# Reshaping a nanobody against an addiction module toxin

The surface this nanobody covered on its target, an addiction module toxin from the Patescibacteria group, took in an early helix with basic side chains, neighboring strands, an aromatic loop and the C-terminal helix.

Target sequence: MYSIIRTKAFERSYKRLKQSGMKEQVIDSLKNVIDTLASGKTLASNHRDHKLTGYFSEYRECHVRPNLLLVYQIDHGNLILILVDIGSHPYLFG

Starting nanobody: EVQLLESGGGLVQPGGSLRLSCAASGRISIFGSMAWFRQAPGKERELVSEIYLLGRTDYADSVKGRFTISRDNSKNTLYLQMNSLKPEDTAVYYCNAVRQGLDDDYDYWGQGTLVTVSS

Predicted starting complex, target first:
């Protein structure tokens, strides 16, 4: 199992989503995604997991839901999963 | 070790504008967030604006609509465009960068640049 680091940005974004009424099915989907990544496994294709491009190519994004992205970094050598941020594409990149 | 150096402060009349810069000595892509803080005489240091790794921004209510945080990743530089300045904006402005770690986050701070808004 990988150690999980939750950045300040992730914690604030997650709290905002929870306060706006995040449904249990979304919470469960997020938990399953995080658990899969923390076990060192690849995500199913429906999550469209991929590396970000350009300056941020050391980070990855995946779709917890079609319009809800998880941005993360994973260090397989040190067994560390970093949760960088969560939200819609306009929220994260805007 | 990354060092942060602020510039662009000075004396400006109410209603005026200034652009602050914070040059980093290394790549800013290692930071989960960068921010501007300010400290007026006799007051606690307060968050002015923050920009996250992926570009999302936040602003203190007192500066929304007047200040714009931005960065240039190719120049490893953070900016704060300050418009419609008020005497209440008078403070030393500090650049902050946060690197996430296993146990604790690590903060890097510049030495500050003074902004004085006075007639």
């Amino acid at each position: 199992m990988y150690s999980i680091i939750r950045t300040k940005a992730f914690e604030r974004s997650y709290k905002r989503l929870k306060q706006s009424g995040m449904k249990e099915q979304v919470i469960d989907s997020l938990k399953n995604v995080i658990d899969t990544l923390a076990s060192g496994k690849t995500l199913a294709s429906n999550h469209r997991d991929h590396k970000l491009t350009g300056y941020f190519s050391e980070y990855r994004e995946c779709h917890v839901r079609p319009n809800l992205l998880l941005v993360y970094q994973i260090d397989h050598g040190n067994l560390i999963l970093i949760l960088v941020d969560i939200g819609s594409h306009p929220y994260l990149f805007g | 070790e990354v060092q942060l150096l602020e510039s662009g402060g000075g004396l400006v009349q109410p209603g005026g504008s200034l652009r602050l810069s914070c040059a980093a000595s290394g790549r800013i892509s290692i930071f989960g967030s960068m921010a501007w803080f300010r400290q007026a005489p006799g007051k606690e240091r307060e968050l002015v604006s923050e920009i996250y790794l992926l570009g999302r921004t936040d602003y203190a209510d007192s500066v929304k609509g007047r200040f714009t945080i931005s960065r240039d990743n190719s120049k490893n530089t953070l900016y704060l465009q300050m418009n419609s300045l008020k005497p209440e904006d008078t403070a030393v402005y500090y650049c902050n960068a946060v690197r996430q770690g296993l146990d604790d986050d690590y903060d890097y701070w510049g030495q500050g640049t003074l902004v004085t808004v006075s007639s």

Structures, and the verdict on whether each swap strengthened, weakened or preserved binding, came from computation rather than measurement. Each step applied swaps to the working design, the best nanobody so far, and was compared with it. Numbering runs sequentially along each chain, not by an antibody scheme.

## CDR1 and the aromatic loop

With I28L and I30S, predicted affinity seemed about the same, and neither swap was kept. Position 28 hydrogen-bonded to target Tyr55 through backbone, an interaction either side chain could support, while position 30 made no steady contact. The binder's Arg27 newly packed on Tyr55, without evident benefit.

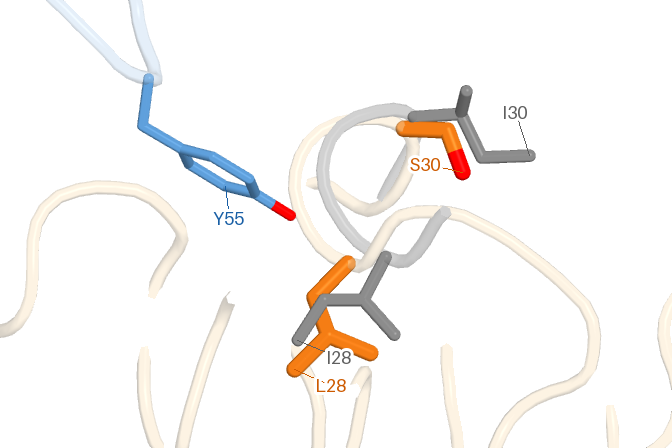
I28L and I30S near target Tyr55, with old side chains gray, new ones orange and target residues blue. Each close-up shows one of several predicted models, with close polar atoms joined by dashes; the text goes by what most predictions agree on, which may be fewer bonds.

## CDR2 and the two helices

Introducing G55I was predicted to lower binding sharply. The binder's Gly55 had only grazed target Leu92 and Gly94, and the variant had no reliable pose. A branched side chain may have crowded that spot or strained a turn suited to glycine.

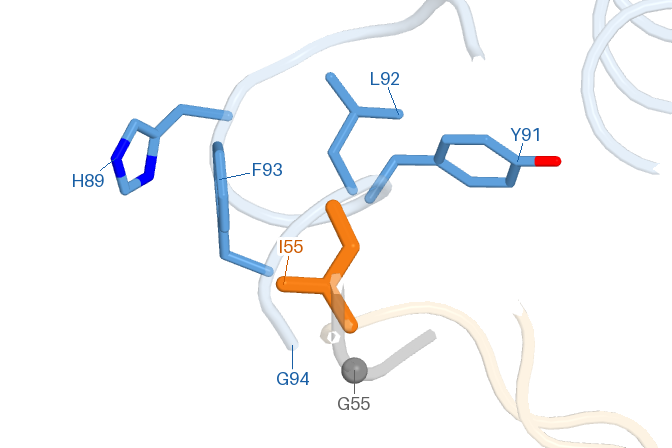
G55I overlaid on the earlier pose, beside target Tyr91, Leu92 and Gly94.

Modelled binding after G55D and R56Y was far worse, with no dependable pose. The binder's Arg56 had formed a salt bridge with target Asp85, hydrogen-bonded to Ser13 and Tyr91, and packed on Tyr91. Tyrosine could not supply that charge, though losing the glycine might have been enough on its own.

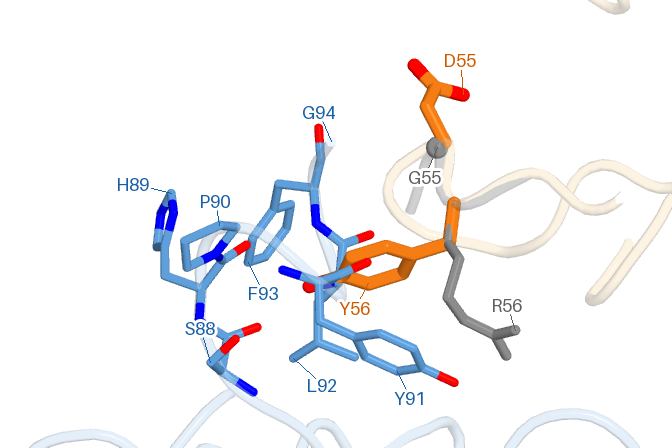
G55D and R56Y overlaid on the earlier pose, near target Tyr91, Leu92 and Gly94.

The affinity expected from L54I trailed the working design's. The binder's Leu54 had nestled against target Val71, Leu92 and Phe93, whereas the variant could not be placed confidently. Isoleucine is equally greasy but branches nearer the backbone, so shape probably mattered.

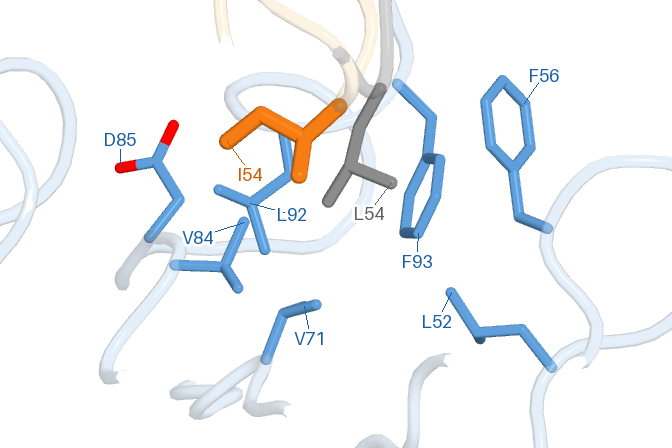
L54I overlaid on the earlier pose, among target Val71, Leu92 and Phe93.

L53M with D58Y came out strongly unfavorable in the prediction. The binder's Leu53 had rested on target Phe56 and Tyr59, while its Asp58 only brushed target Arg12. With no trustworthy pose, a poorly fitting methionine could not be distinguished from an unwelcome tyrosine.

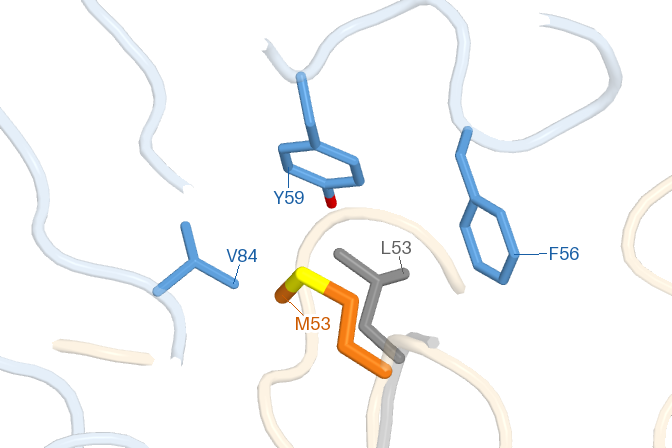
L53M beside target Phe56, Tyr59 and Val84.

The variant carrying E50I and L53M appeared to have far lower computed affinity, and its pose was uncertain. The binder's Glu50 had formed salt bridges with target Lys8 and Arg12. Isoleucine could pair with neither, a plausible cost, but position 53 had changed too.

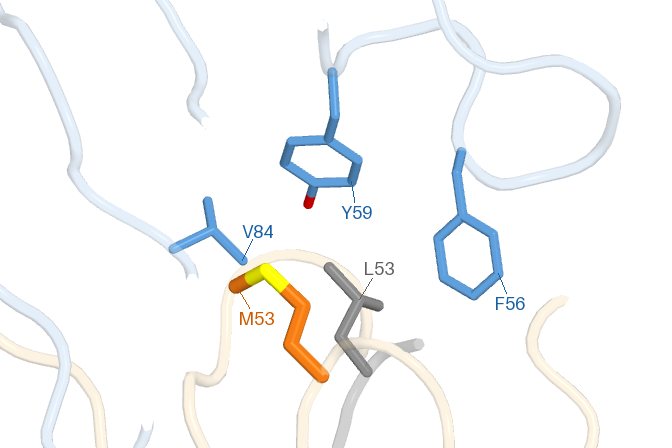
L53M with target Phe56 and Tyr59.

## The early helix and the loops around it

Introducing Q100Y in CDR3 was expected to reduce binding. The binder's Gln100 had packed on target Thr7, and the variant found no convincing pose. A rigid ring may have fitted there less easily than flexible glutamine.

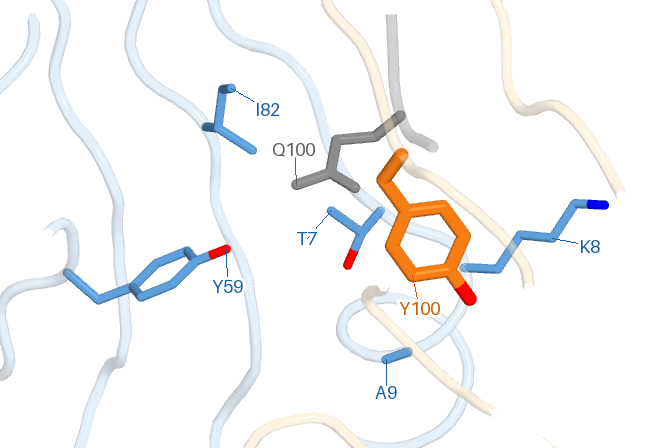
Q100Y near target Thr7, Lys8 and Ile82.

After E50T and L53I, predicted binding was far worse. Threonine was too short and lacked the charge to replace Glu50's bridges to target Lys8 and Arg12, while isoleucine reshaped the side chain facing target Phe56 and Tyr59. No reliable pose emerged to apportion the loss.

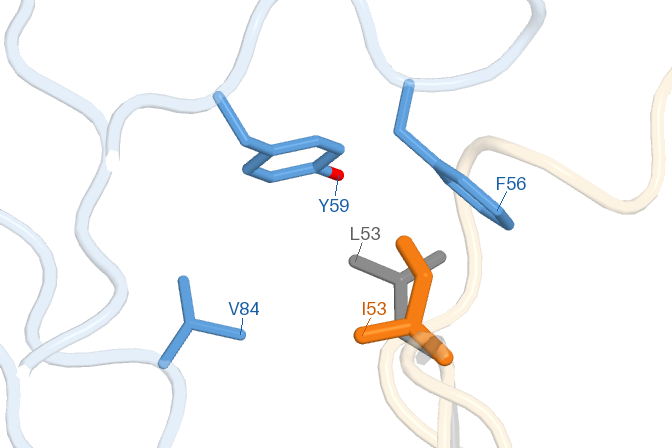
L53I overlaid on the earlier pose, beside target Phe56 and Tyr59.

The computed affinity conferred by I28L and D103R exceeded the working design's, and both were carried forward. Leu28 kept the backbone hydrogen bond to target Tyr55; the binder's Arg27 gained packing on that ring and its Asn76 lost a hydrogen bond to it. I28L had made no difference alongside I30S, which hinted at D103R, but position 103 had no steady contact before or after, leaving the gain unexplained.

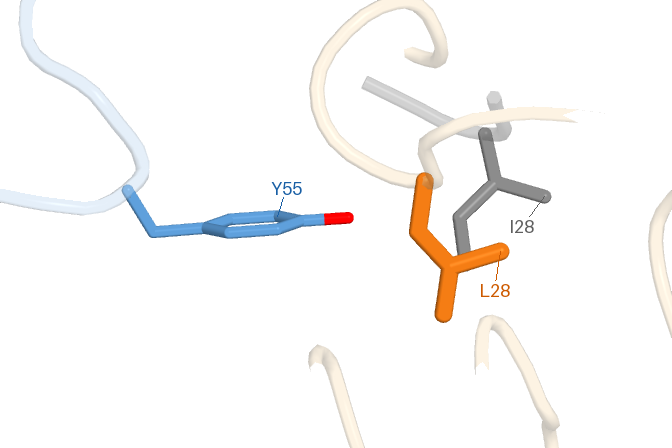
I28L next to target Tyr55.

## The aromatic loop from both sides

For L28W with L53F, the forecast was heavily unfavorable. The binder's leucines had provided a backbone hydrogen bond to target Tyr55 and packing on Phe56 and Tyr59. The variant lacked a credible pose, perhaps because one or both rings were too bulky.

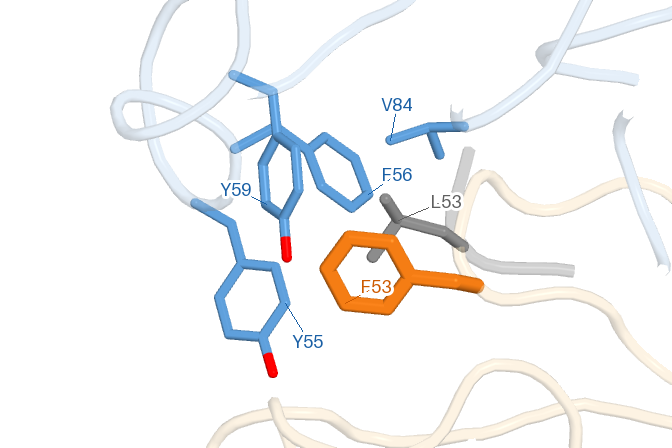
L53F among target Tyr55, Phe56 and Tyr59.

L28V with L53G seemingly left predicted affinity far lower, again without a settled pose. Valine could in principle preserve the backbone bond to target Tyr55, but glycine offered no side chain to target Phe56 and Tyr59, making it the likelier cause.

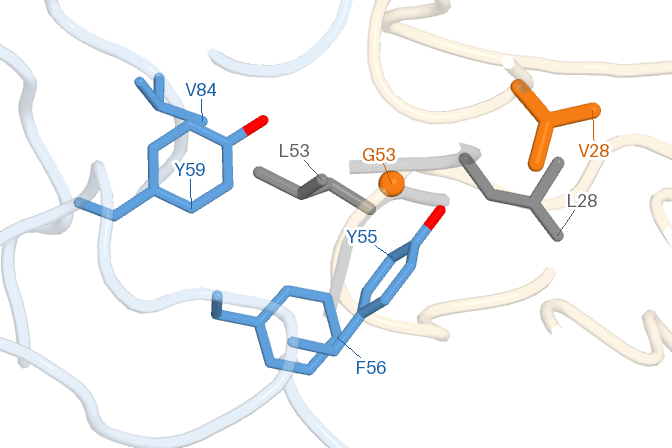
L28V and L53G near target Tyr55, Phe56 and Tyr59.

Introducing L53A and L54M was predicted to weaken binding. Ala53 scarcely reached target Phe56 and Tyr59. Met54 packed on both and kept target Val71 and Phe93, but gave up Leu92. The flexible methionine apparently covered some vacated surface without matching the two leucines.

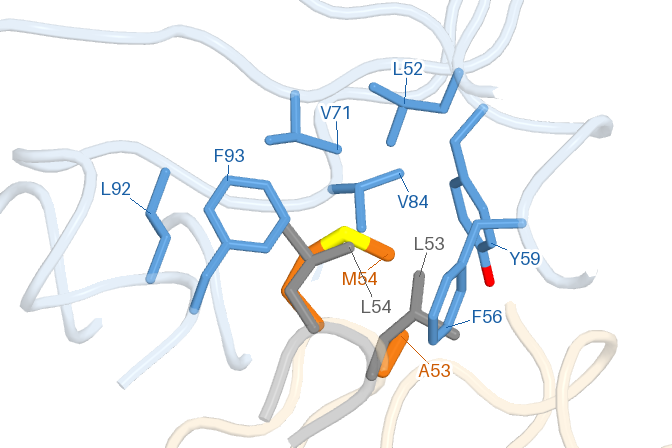
L53A and L54M among target Phe56, Tyr59, Val71 and Phe93.

## CDR3 and its neighbors at the interface

Modelled binding after V98T and Y106I was better, and both joined the working design. Neither position touched the target steadily before or after. Elsewhere, the binder's Leu54 gained packing on target Phe56, Gln100 on target Ile5 and Asp105 on target Lys8, while its Leu102 eased away from target Ile5 and Ile80. The pair may have acted by reshaping CDR3.

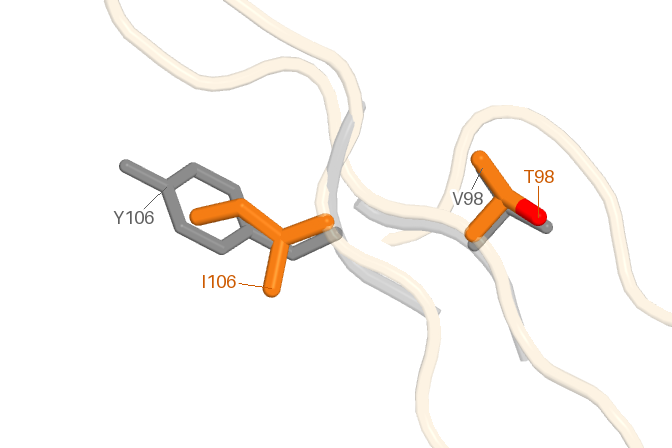
V98T and Y106I, with no target residue close enough to draw.

The affinity predicted for S29G with R56G fell far short, and no firm pose remained. The binder's Ser29 had packed on target Tyr55 and Phe56 and made backbone hydrogen bonds with Tyr55 and Tyr59. Its Arg56 had engaged target Ala9, Ser13, Asp85, Tyr91 and Leu92, despite the like charge of Arg16 nearby. The glycines removed both side chains and probably loosened the loops.

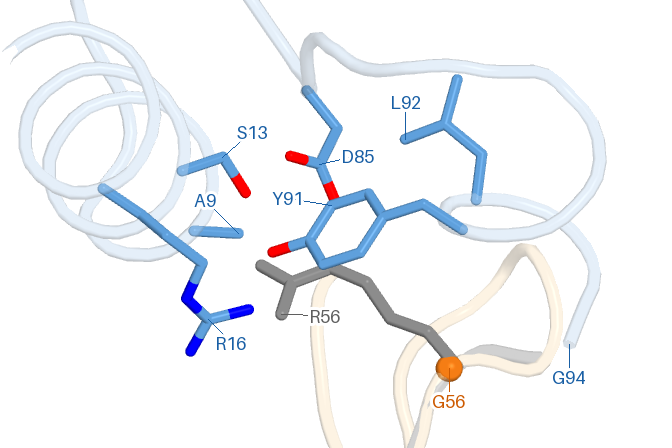
R56G overlaid on the earlier pose, near target Ser13, Asp85 and Tyr91.

L53I alone was computed to be unfavorable. Isoleucine still packed on target Phe56 and Tyr59, but target Lys8 lost its packing and salt bridge with the binder's Asp105 and paired with its Glu50 instead. Those contacts did not clearly explain the drop; leucine's shape may simply have fitted better.

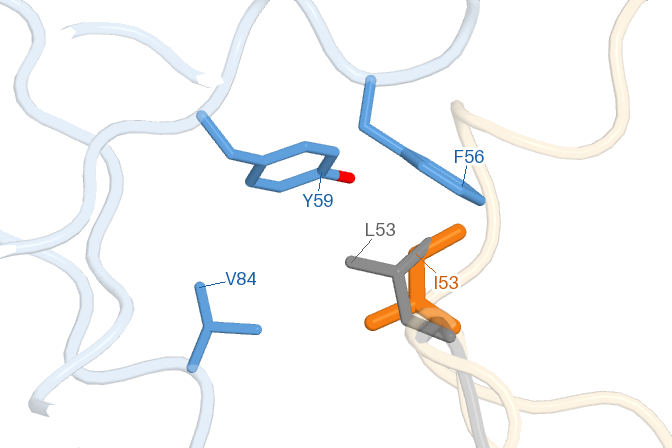
L53I against target Phe56 and Tyr59.

With Y52F and L102W, expected affinity seemed lower. The binder's Phe52 still packed on target Ala9 but, lacking a hydroxyl, lost the hydrogen bond to target Arg12. Trp102 packed on target Ile5 and Ile80, which leucine had only skimmed, while the binder's Asp105 lost its bridge to target Lys8. The polar losses may have outweighed the added packing.

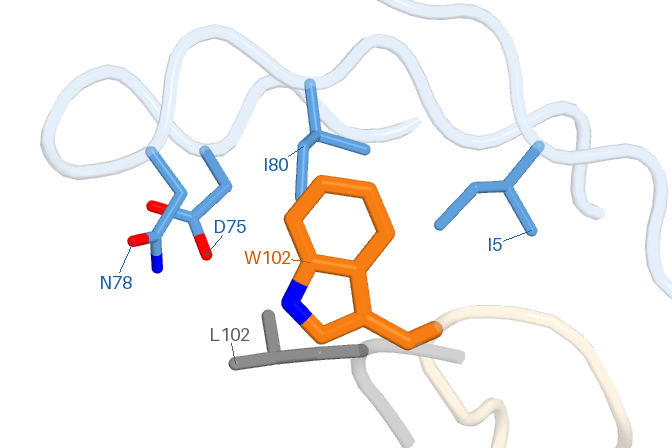
L102W beside target Ile5 and Ile80.

Introducing Y52H and L53I was predicted to cut binding severely, and the pose became unreliable. The shorter histidine may have missed the binder tyrosine's contacts with target Ala9 and Arg12. L53I alone had cost less, suggesting that Y52H added to the penalty.

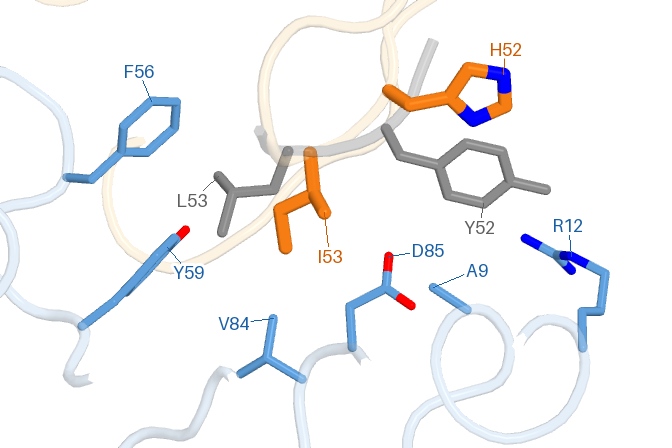
Y52H and L53I near target Ala9, Arg12, Phe56 and Tyr59.

## The two ends of CDR1

Computed binding after R27E was worse than the working design's. The binder's Arg27 had lain against target Tyr55 and hydrogen-bonded to its backbone, whereas glutamate hardly touched it. Arginine's reach and hydrogen-bond donors probably suited that site better than a shorter acid.

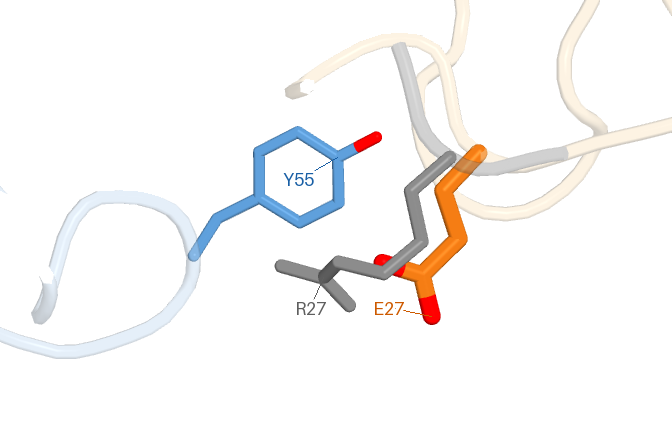
R27E beside target Tyr55.

The modelled affinity conferred by G32I far exceeded the working design's, and the swap was kept. The binder's Gly32 had made no steady contact, but isoleucine packed on target Thr7 and Lys8. That lysine lost the binder's Asp105 and gained hydrogen bonds from Ser33 and Thr98 plus a salt bridge with Glu50. Isoleucine likely filled a gap and helped seat the lysine among those partners.

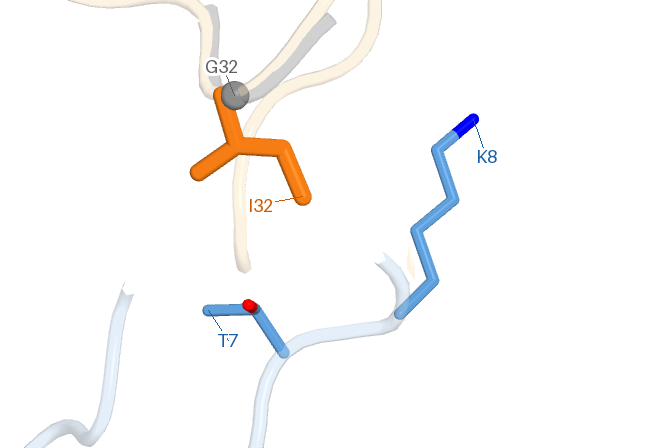
G32I against target Thr7 and Lys8.

## What this target wants

The best design overall combined I28L, G32I, V98T, D103R and Y106I. It was predicted to bind far better than the starting nanobody, with a confidently modelled interface.

Final nanobody: EVQLLESGGGLVQPGGSLRLSCAASGRLSIFISMAWFRQAPGKERELVSEIYLLGRTDYADSVKGRFTISRDNSKNTLYLQMNSLKPEDTAVYYCNATRQGLRDDIDYWGQGTLVTVSS

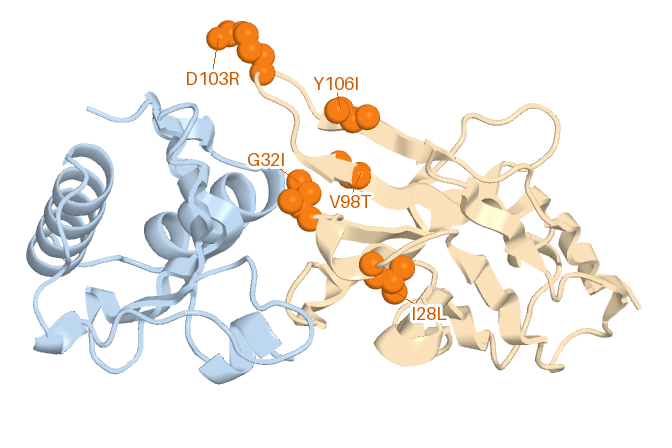
The final complex, with the target pale blue, the binder pale orange and side chains that differ from the start as orange spheres.

At the target's early helix, the predictions favored hydrophobic packing surrounded by polar partners. Binder Ile32 covered target Thr7 and Lys8, with Gln100 against target Ile5 and Thr7. The binder's acidic Glu50 paired with target Lys8 and Arg12, supported by hydroxyls from its Ser33, Thr98 and Tyr52.

On the hydrophobic patch, they favored leucine at binder positions 53 and 54, glycine at 55, and arginine at 56 to reach target Asp85 and Tyr91. Target Tyr55 was best served by binder Arg27, with a backbone hydrogen bond at 28 and Ser29 alongside. The evidence for Ser29, Glu50, Tyr52 and Arg56 came only from paired swaps, as did that for the retained CDR3 changes.

The predictions argued against isoleucine at binder positions 53, 54 or 55, an acid at 27 and tyrosine at 100. They favored preserving the CDR2 contacts and adding hydrophobic bulk in the gap beside target Thr7 and Lys8.